Editing a minibinder against GldH

The target is the gliding motility lipoprotein GldH, from Flavobacteriaceae: MTNICRSLSVAGCMLMLSCDHASGVYSEYRALEDAWPKGKAVEFAFEAPDTTQVYDMFINLRNDERYPFSNLYLIVNLDFPDGRVIADTLEYEMAAPDGTWLGRGFTDLKENRLWYKESVVFPVPGTYAVGIEQAMRKVGEEEGLEELEGITDVGLQIEKAE

The starting binder has 77 residues: GRRRVRDGNLTVAIDYSPERPFFVAVNGKAFNIYKGADDDMIRERVKRQAALSRPELSDGEVERLIALLIRQIRIIR

A model of the two together, with the target as the first chain:
């Protein structure tokens, strides 16, 4: 862990510092060691922000060249403090039709900012939780993919909506 | 920037910037679309997301969402 804002010795570091998180209410990442197993939820928890404010939620993912698909299916559960659960099955494009990654980065590691919820309100005070699972399948197979390679980090970001 | 439009019970939102694919929400269910997508690619993408997230929408409602989204993308482009 480094305090990159305190180490302003390289122009690239200044651009990468993201010292201006003005809209960010919550931002956390979880590293995945080698693979993303079937049934493993990457979990996040946050306290209810302002209950009258409108927010956007993003799933931030990092992938490398080992990722073998052009898309990504996720199952995302949002748990409310009152016990309500919203479950979504989502598909995101990871690569353009010609195979070029849609994520950003100059190295083999690509940053993907995936819009999860638009204009959401968190009306119940208390702790919310988000669980994110990969839902990839081989064509024609009933069971999900046991291990998904090439996703190195999964994050949740919440920002005030404009 | 962002655009949001409503047609009865159907809504479309787009969040766009130079650095990212289009972020799109159809009836609140968000996904992304490759910026170079043509109308046929957009149509197929919306159909897949609706089948995953909003299977209760009729084919007619899905076609209206597609038309709304294509119109908004043309405005941005």
């Amino acid at each position: 862990m480094t305090n990159i804002c305190r180490s302003l010795s390289v122009a690239g570091c200044m651009l990468m510092l993201s010292c201006d998180h003005a809209s960010g209410v919550y931002s956390e990442y979880r590293a995945l060691e080698d693979a993303w197993p079937k049934g493993k939820a990457v979990e996040f928890a946050f306290e209810a922000p302002d209950t009258t404010q409108v927010y956007d939620m993003f799933i931030n993912l990092r992938n490398d060249e080992r990722y073998p698909f052009s898309n990504l299916y996720l199952i995302v559960n949002l748990d409310f403090p009152d016990g309500r659960v919203i479950a979504d099955t989502l598909e995101y494009e990871m690569a353009a039709p010609d195979g070029t990654w849609l994520g950003r980065g100059f190295t083999d590691l690509k940053e993907n900012r995936l819009w999860y919820k638009e204009s959401v309100v968190f009306p119940v005070p208390g702790t919310y939780a988000v669980g994110i699972e990969q839902a990839m399948r081989k064509v024609g197979e009933e069971e999900g993919l046991e291990e998904l390679e090439g996703i190195t980090d999964v994050g949740l970001q919440i920002e005030k909506a404009e | 920037g962002r655009r949001r439009v409503r047609d009865g019970n159907l809504t479309v939102a787009i969040d766009y910037s130079p650095e990212r694919p289009f972020f799109v929400a159809v009836n609140g269910k968000a996904f992304n679309i490759y910026k170079g997508a043509d109308d046929d690619m957009i149509r197929e993408r919306v159909k897949r997301q609706a089948a995953l997230s909003r299977p209760e929408l009729s084919d007619g409602e899905v076609e209206r969402l597609i038309a709304l989204l294509i119109r908004q993308i043309r405005i941005i482009r």

The site lies mainly on the target's strands. It combines acidic residues (D56, D88, E91, E93, E118) with aromatic ones (Y73, Y92, W115, Y116), beside a loop carrying A96 and P97. The binder meets it with four strands, adjoining loops and a helix. All structures and binding outcomes here are computed predictions, and none comes from an assay.

Step 1. In silico, D40E should leave affinity for the target about where it is. Position 40, in the binder's helix, makes no steady contact with the target as either aspartate or glutamate. Elsewhere, binder F23 picks up packing against target L114, with no evident benefit. The starting design remains the running best.

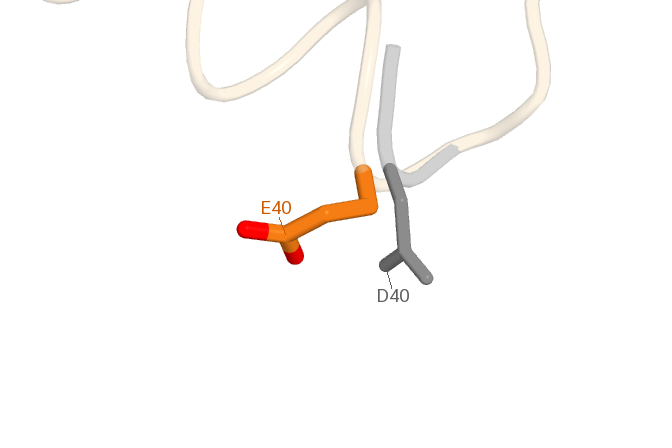
The D40E edit, with no target residue near enough to draw; close-ups show old side chains in gray, new ones in orange and target residues in blue. These views use one predicted model apiece and draw its polar contacts as dashes; a bond that most other predictions lack is treated as absent in the text.

Step 2. The A25V+A30W variant is predicted to bind worse. In the running best, binder A25 in strand 3 rests against target W115 and E118, and binder A30 in strand 4 against W115 and Y116. The variant cannot be placed on the target with confidence. Larger side chains may crowd this close fit, but neither edit can be singled out, and both are dropped.

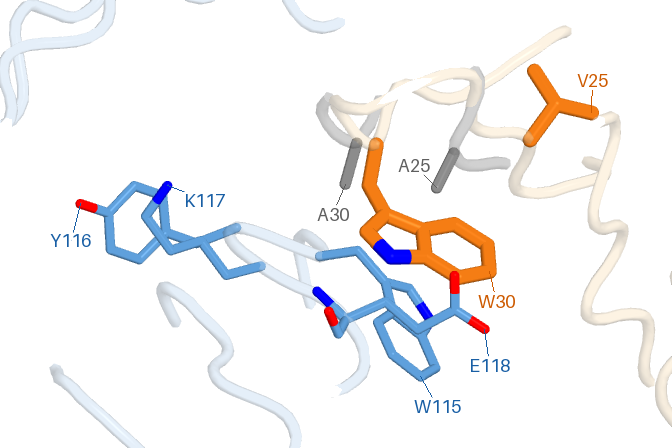
A25V+A30W beside target W115, Y116, K117 and E118.

Step 3. If T11R is engineered into this binder, the target is expected to find it a tighter partner. The threonine in strand 2 has no lasting contact with the target. Arginine, long and positively charged, forms a salt bridge with target E118 and a hydrogen bond to its backbone, which plausibly accounts for the gain. The T11R variant becomes the running best.

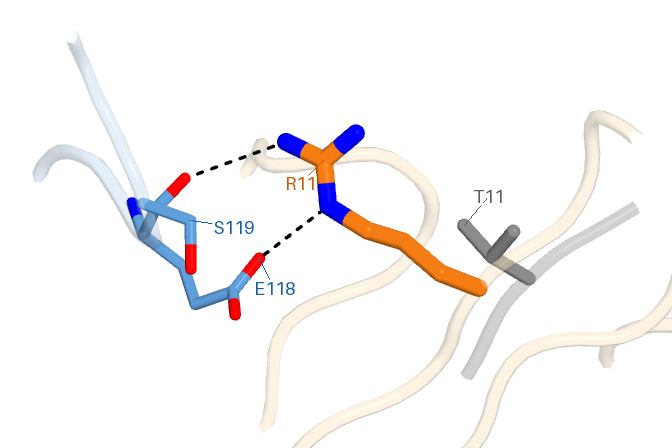
T11R with target E118 and S119.

Step 4. Here is what S17R does in the model: it raises affinity. The serine sits in a binder loop and does not steadily engage the target, whereas arginine reaches a salt bridge with target E162. Elsewhere, binder A30 gains a backbone hydrogen bond with target Y116, while binder R2 and R4 each give up a salt bridge. Pairing an idle position with an acidic target residue again seems to pay, and S17R is carried forward.

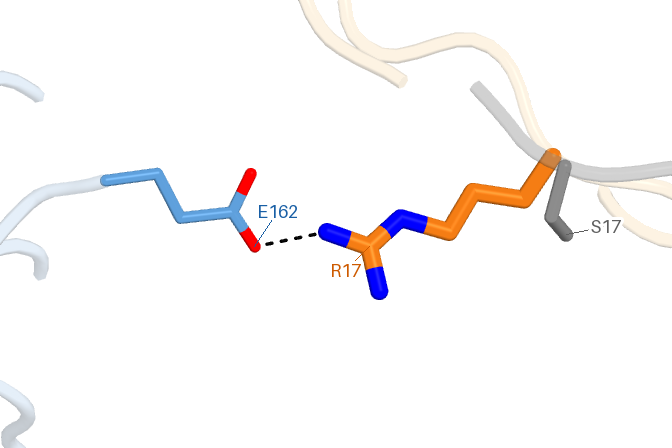
S17R with target E162.

Step 5. Next to the running best, the A25S variant is computed to bind better. Serine keeps the alanine's packing against target W115 and E118 and adds a hydrogen bond to E118. A hydroxyl probably suits this spot because it offers the carboxylate a partner while taking little extra room. Binder Q49 also gains hydrogen bonds with target E91. The running best now carries T11R+S17R+A25S.

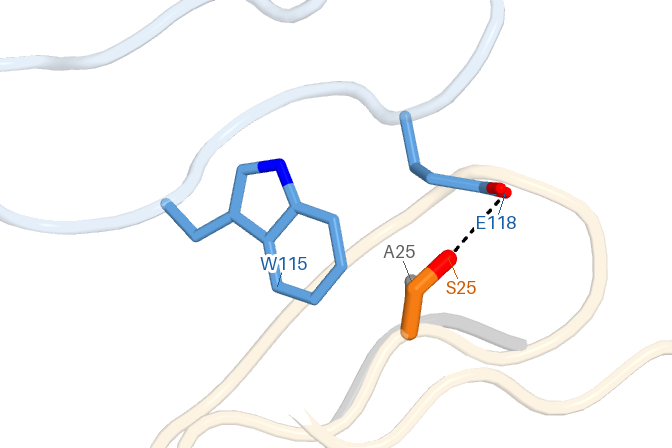
A25S with target W115 and E118.

Step 6. For N32H, the prediction is that binding worsens sharply. Binder N32, in strand 4, lies against target Y92 and E93 and hydrogen bonds to the E93 backbone. Histidine still touches Y92, but trades E93 for packing on L114 and a hydrogen bond to the W115 backbone. Binder F23 also loses its packing on target Y92 and L114. The ring seems a poor fit for the space the small amide occupies, and N32 stays.

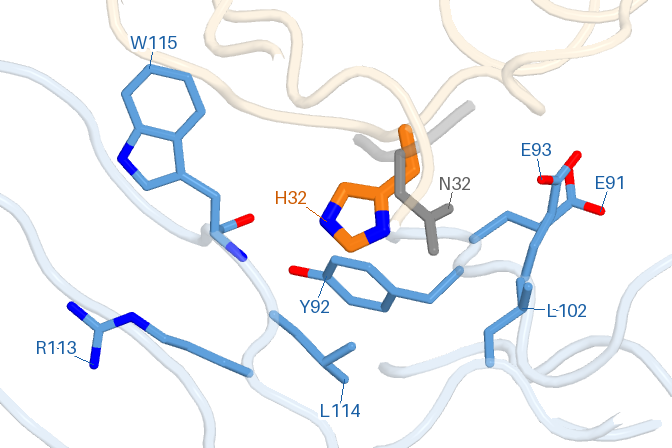
N32H among target Y92, E93, L114 and W115.

Step 7. In silico, Q49K should lower affinity a great deal. The glutamine in the binder's helix hydrogen bonds to both the side chain and the backbone of target E91. Lysine only grazes T89, L90 and E91, and forms no salt bridge despite the nearby acid. Positive charge is apparently no substitute for a well-placed amide, so the edit is discarded.

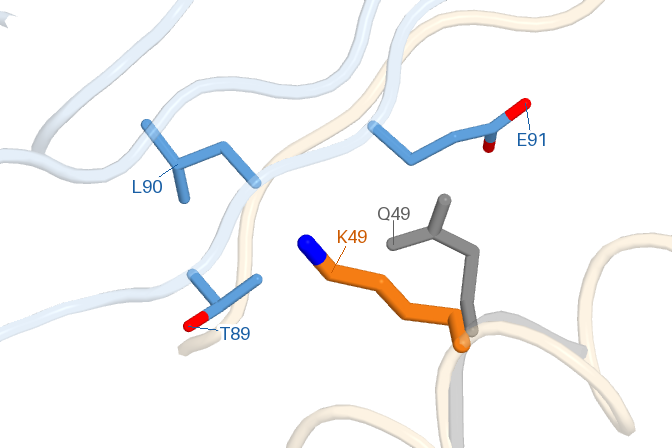
Q49K beside target T89, L90 and E91.

Step 8. The N32T+Q49W variant probably binds far worse, according to the model. It replaces the binder amides that hydrogen bond to target E93 and E91 with a short, branched side chain and a bulky ring. No reliable bound arrangement emerges, so there are no new contacts to read and the loss cannot be divided between the edits. Neither is kept.

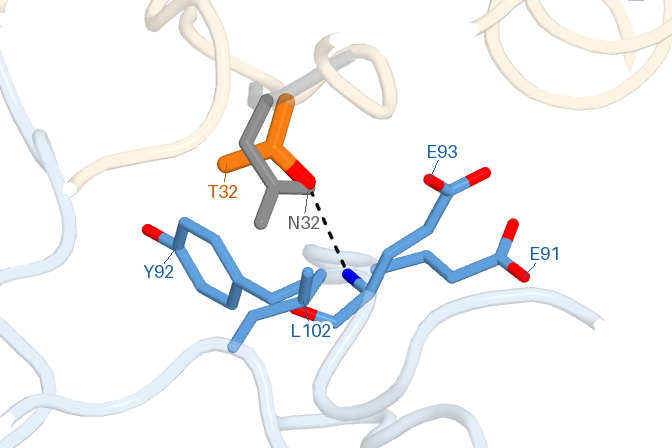
The N32T edit of this pair, with target E91, Y92, E93 and L102.

Step 9. With P21M built into the binder, the target is expected to find it a largely unchanged partner. The proline in strand 3 just brushes target L102, while methionine packs against it. Neighboring binder R20 moves from target R104 to T100, W101 and L102, forming new hydrogen bonds. A better-looking set of contacts does not always bring a predicted gain, and the running best is unchanged.

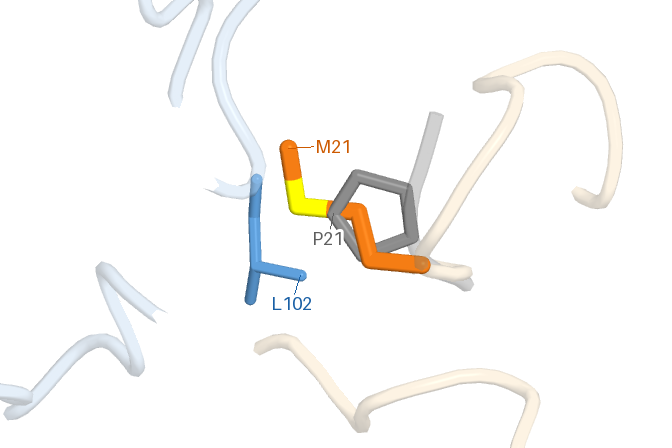
P21M with target L102.

Step 10. Here is what Y34A does to predicted affinity: it lowers it greatly. Binder Y34, in strand 4, makes a hydrogen bond to target E93 through its own backbone and packs against A96 and P97. Alanine keeps the hydrogen bond but loses the packing, and binder Q49 lets go of target E91. This suggests that the tyrosine side chain matters in its own right, and it is retained.

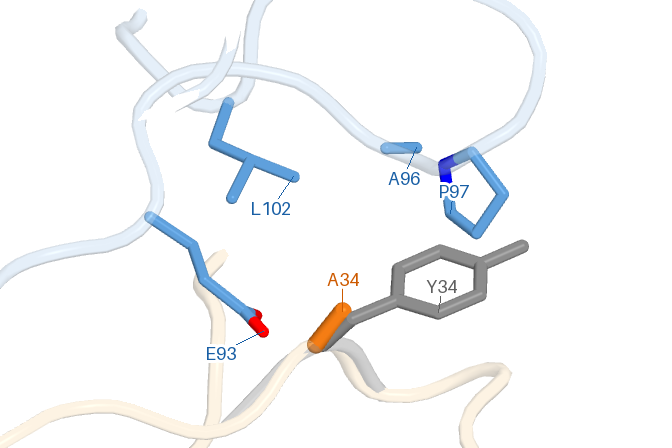
Y34A with target E93, A96, P97 and L102.

Step 11. Compared with the running best, the Y34R variant is modelled as binding much worse. Arginine still packs on target P97, but loses the A96 contact and the backbone hydrogen bond to E93. Taken with the alanine result, this suggests that the nonpolar patch prefers a broad, flat ring to either a stub or a flexible charged chain. Y34 stays.

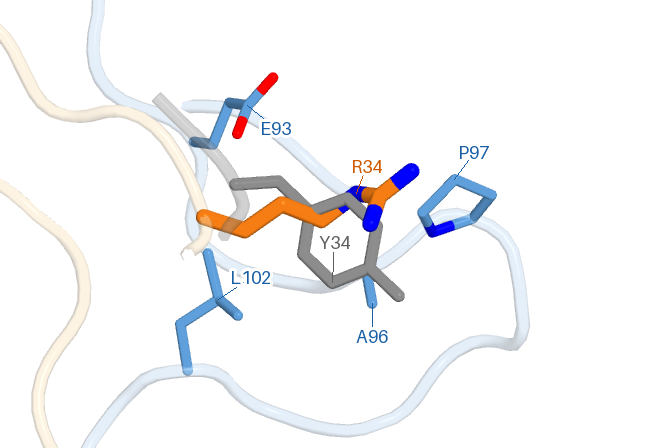
Y34R with target E93, A96, P97 and L102.

Step 12. With R48I, computed binding falls steeply. Binder R48, in the helix, forms a salt bridge with target E91. Isoleucine has neither the charge nor the reach to do so, and the variant has no trustworthy position on the target. Loss of that pairing is a likely cause, though the structure cannot confirm it. The edit is rejected.

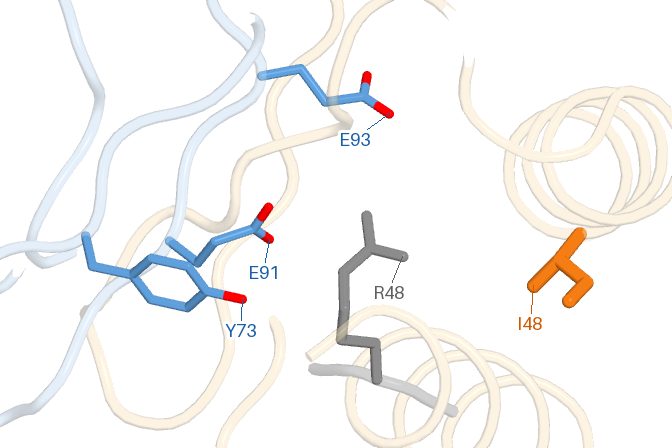
R48I laid onto the earlier design's pose, with target Y73, E91 and E93.

Step 13. In silico, P21M+R54Y should raise affinity. As in step 9, binder M21 packs on target L102, and binder R20 engages T100, W101 and L102. Position 54, in a binder loop, has no steady target contact as arginine or tyrosine. Since P21M alone makes little difference, R54Y appears to contribute, either by itself or together with M21, but the contacts do not show how. Both edits join the running best.

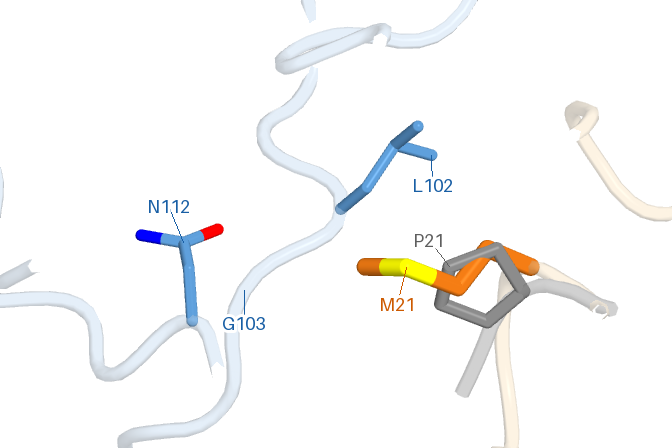
The P21M edit of this pair, with target L102, G103 and N112.

Step 14. The N32Q variant is likely to bind far worse, the model indicates. Glutamine keeps the amide but is one carbon longer. It leaves target Y92 and E93, packing on L114 and hydrogen bonding to the W115 backbone instead, much as histidine does. Binder R2 also loses target E162, and binder D15 loses W115. Position 32 seems to need asparagine's length as well as its chemistry, so N32 remains.

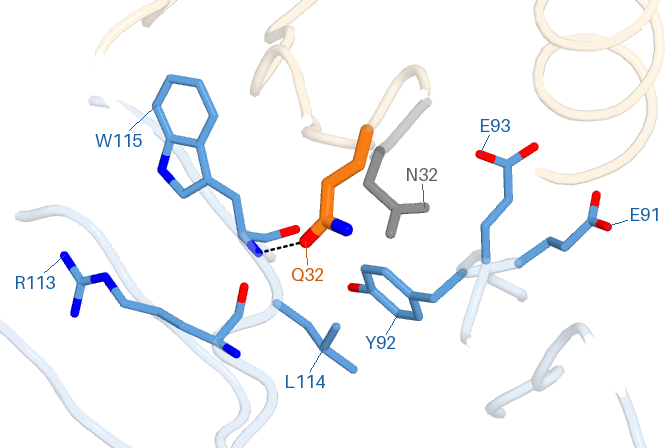
N32Q among target Y92, E93, L114 and W115.

Step 15. If I33K is introduced, the target is predicted to find the binder a much looser partner. Binder I33, in strand 4, has only marginal contact with target E93, yet the lysine variant yields no dependable complex. The contacts do not explain this. One possibility is that isoleucine supports the binder's own fold, holding N32 and Y34 in place. I33 is kept.

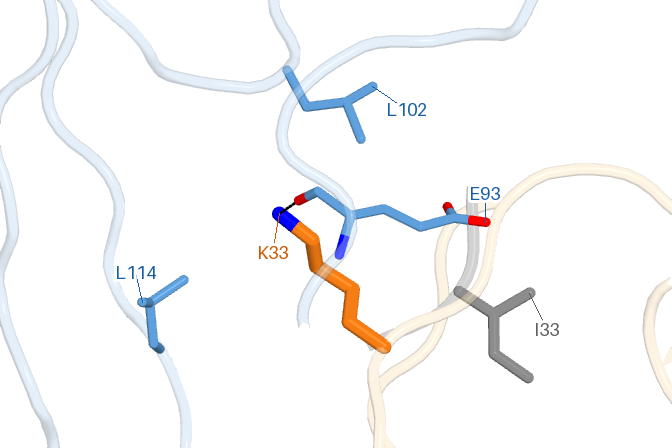
I33K near target E93, L102 and L114.

Step 16. Here is what K47R does in the calculation: it keeps affinity about the same. Neither lysine nor arginine at this helix position makes steady contact with the target, and the charge is preserved. The running best stands.

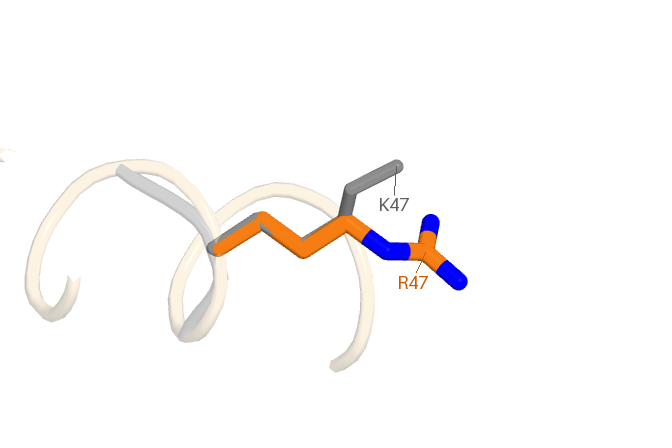
K47R, with no target residue close enough to be drawn.

The best design overall is that of step 13, carrying T11R+S17R+P21M+A25S+R54Y. It is predicted to bind far better than the start, with a confidently modelled interface.

Its sequence is: GRRRVRDGNLRVAIDYRPERMFFVSVNGKAFNIYKGADDDMIRERVKRQAALSYPELSDGEVERLIALLIRQIRIIR

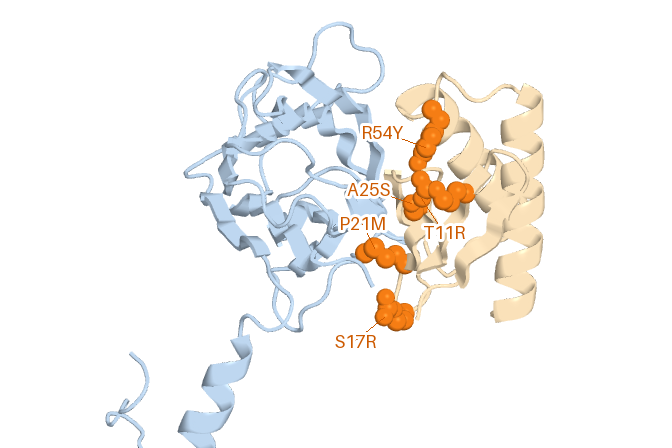
The whole final complex, with the target in pale blue, the binder in pale orange and side chains that differ from the start as orange spheres.

The predictions favor a binder that meets this target's acidic residues with well-placed arginines: R4 and R11 at target E118, R2 at D56 and E162, R17 at E162, and R45 and R48 at E91 and E93. Strand 4 of the binder carries much of the close fit, with backbone pairing from A30 to target Y116, asparagine at 32 for the E93 backbone, and tyrosine at 34 over A96 and P97. Binder position 25 favors a small hydroxyl beside target E118, and position 49 favors glutamine over lysine. Nonpolar packing completes the interface, with binder F23 on target L114 and W115 and binder L52 on Y73. Methionine at binder position 21 covers target L102, though a predicted gain appears only alongside R54Y.

The predictions argue against enlarging binder positions 25 and 30 together, putting longer side chains at 32, removing the ring at 34 or the arginine at 48, and placing lysine at 33 or 49. Conservative swaps away from the interface, as at 40 and 47, are expected to change little.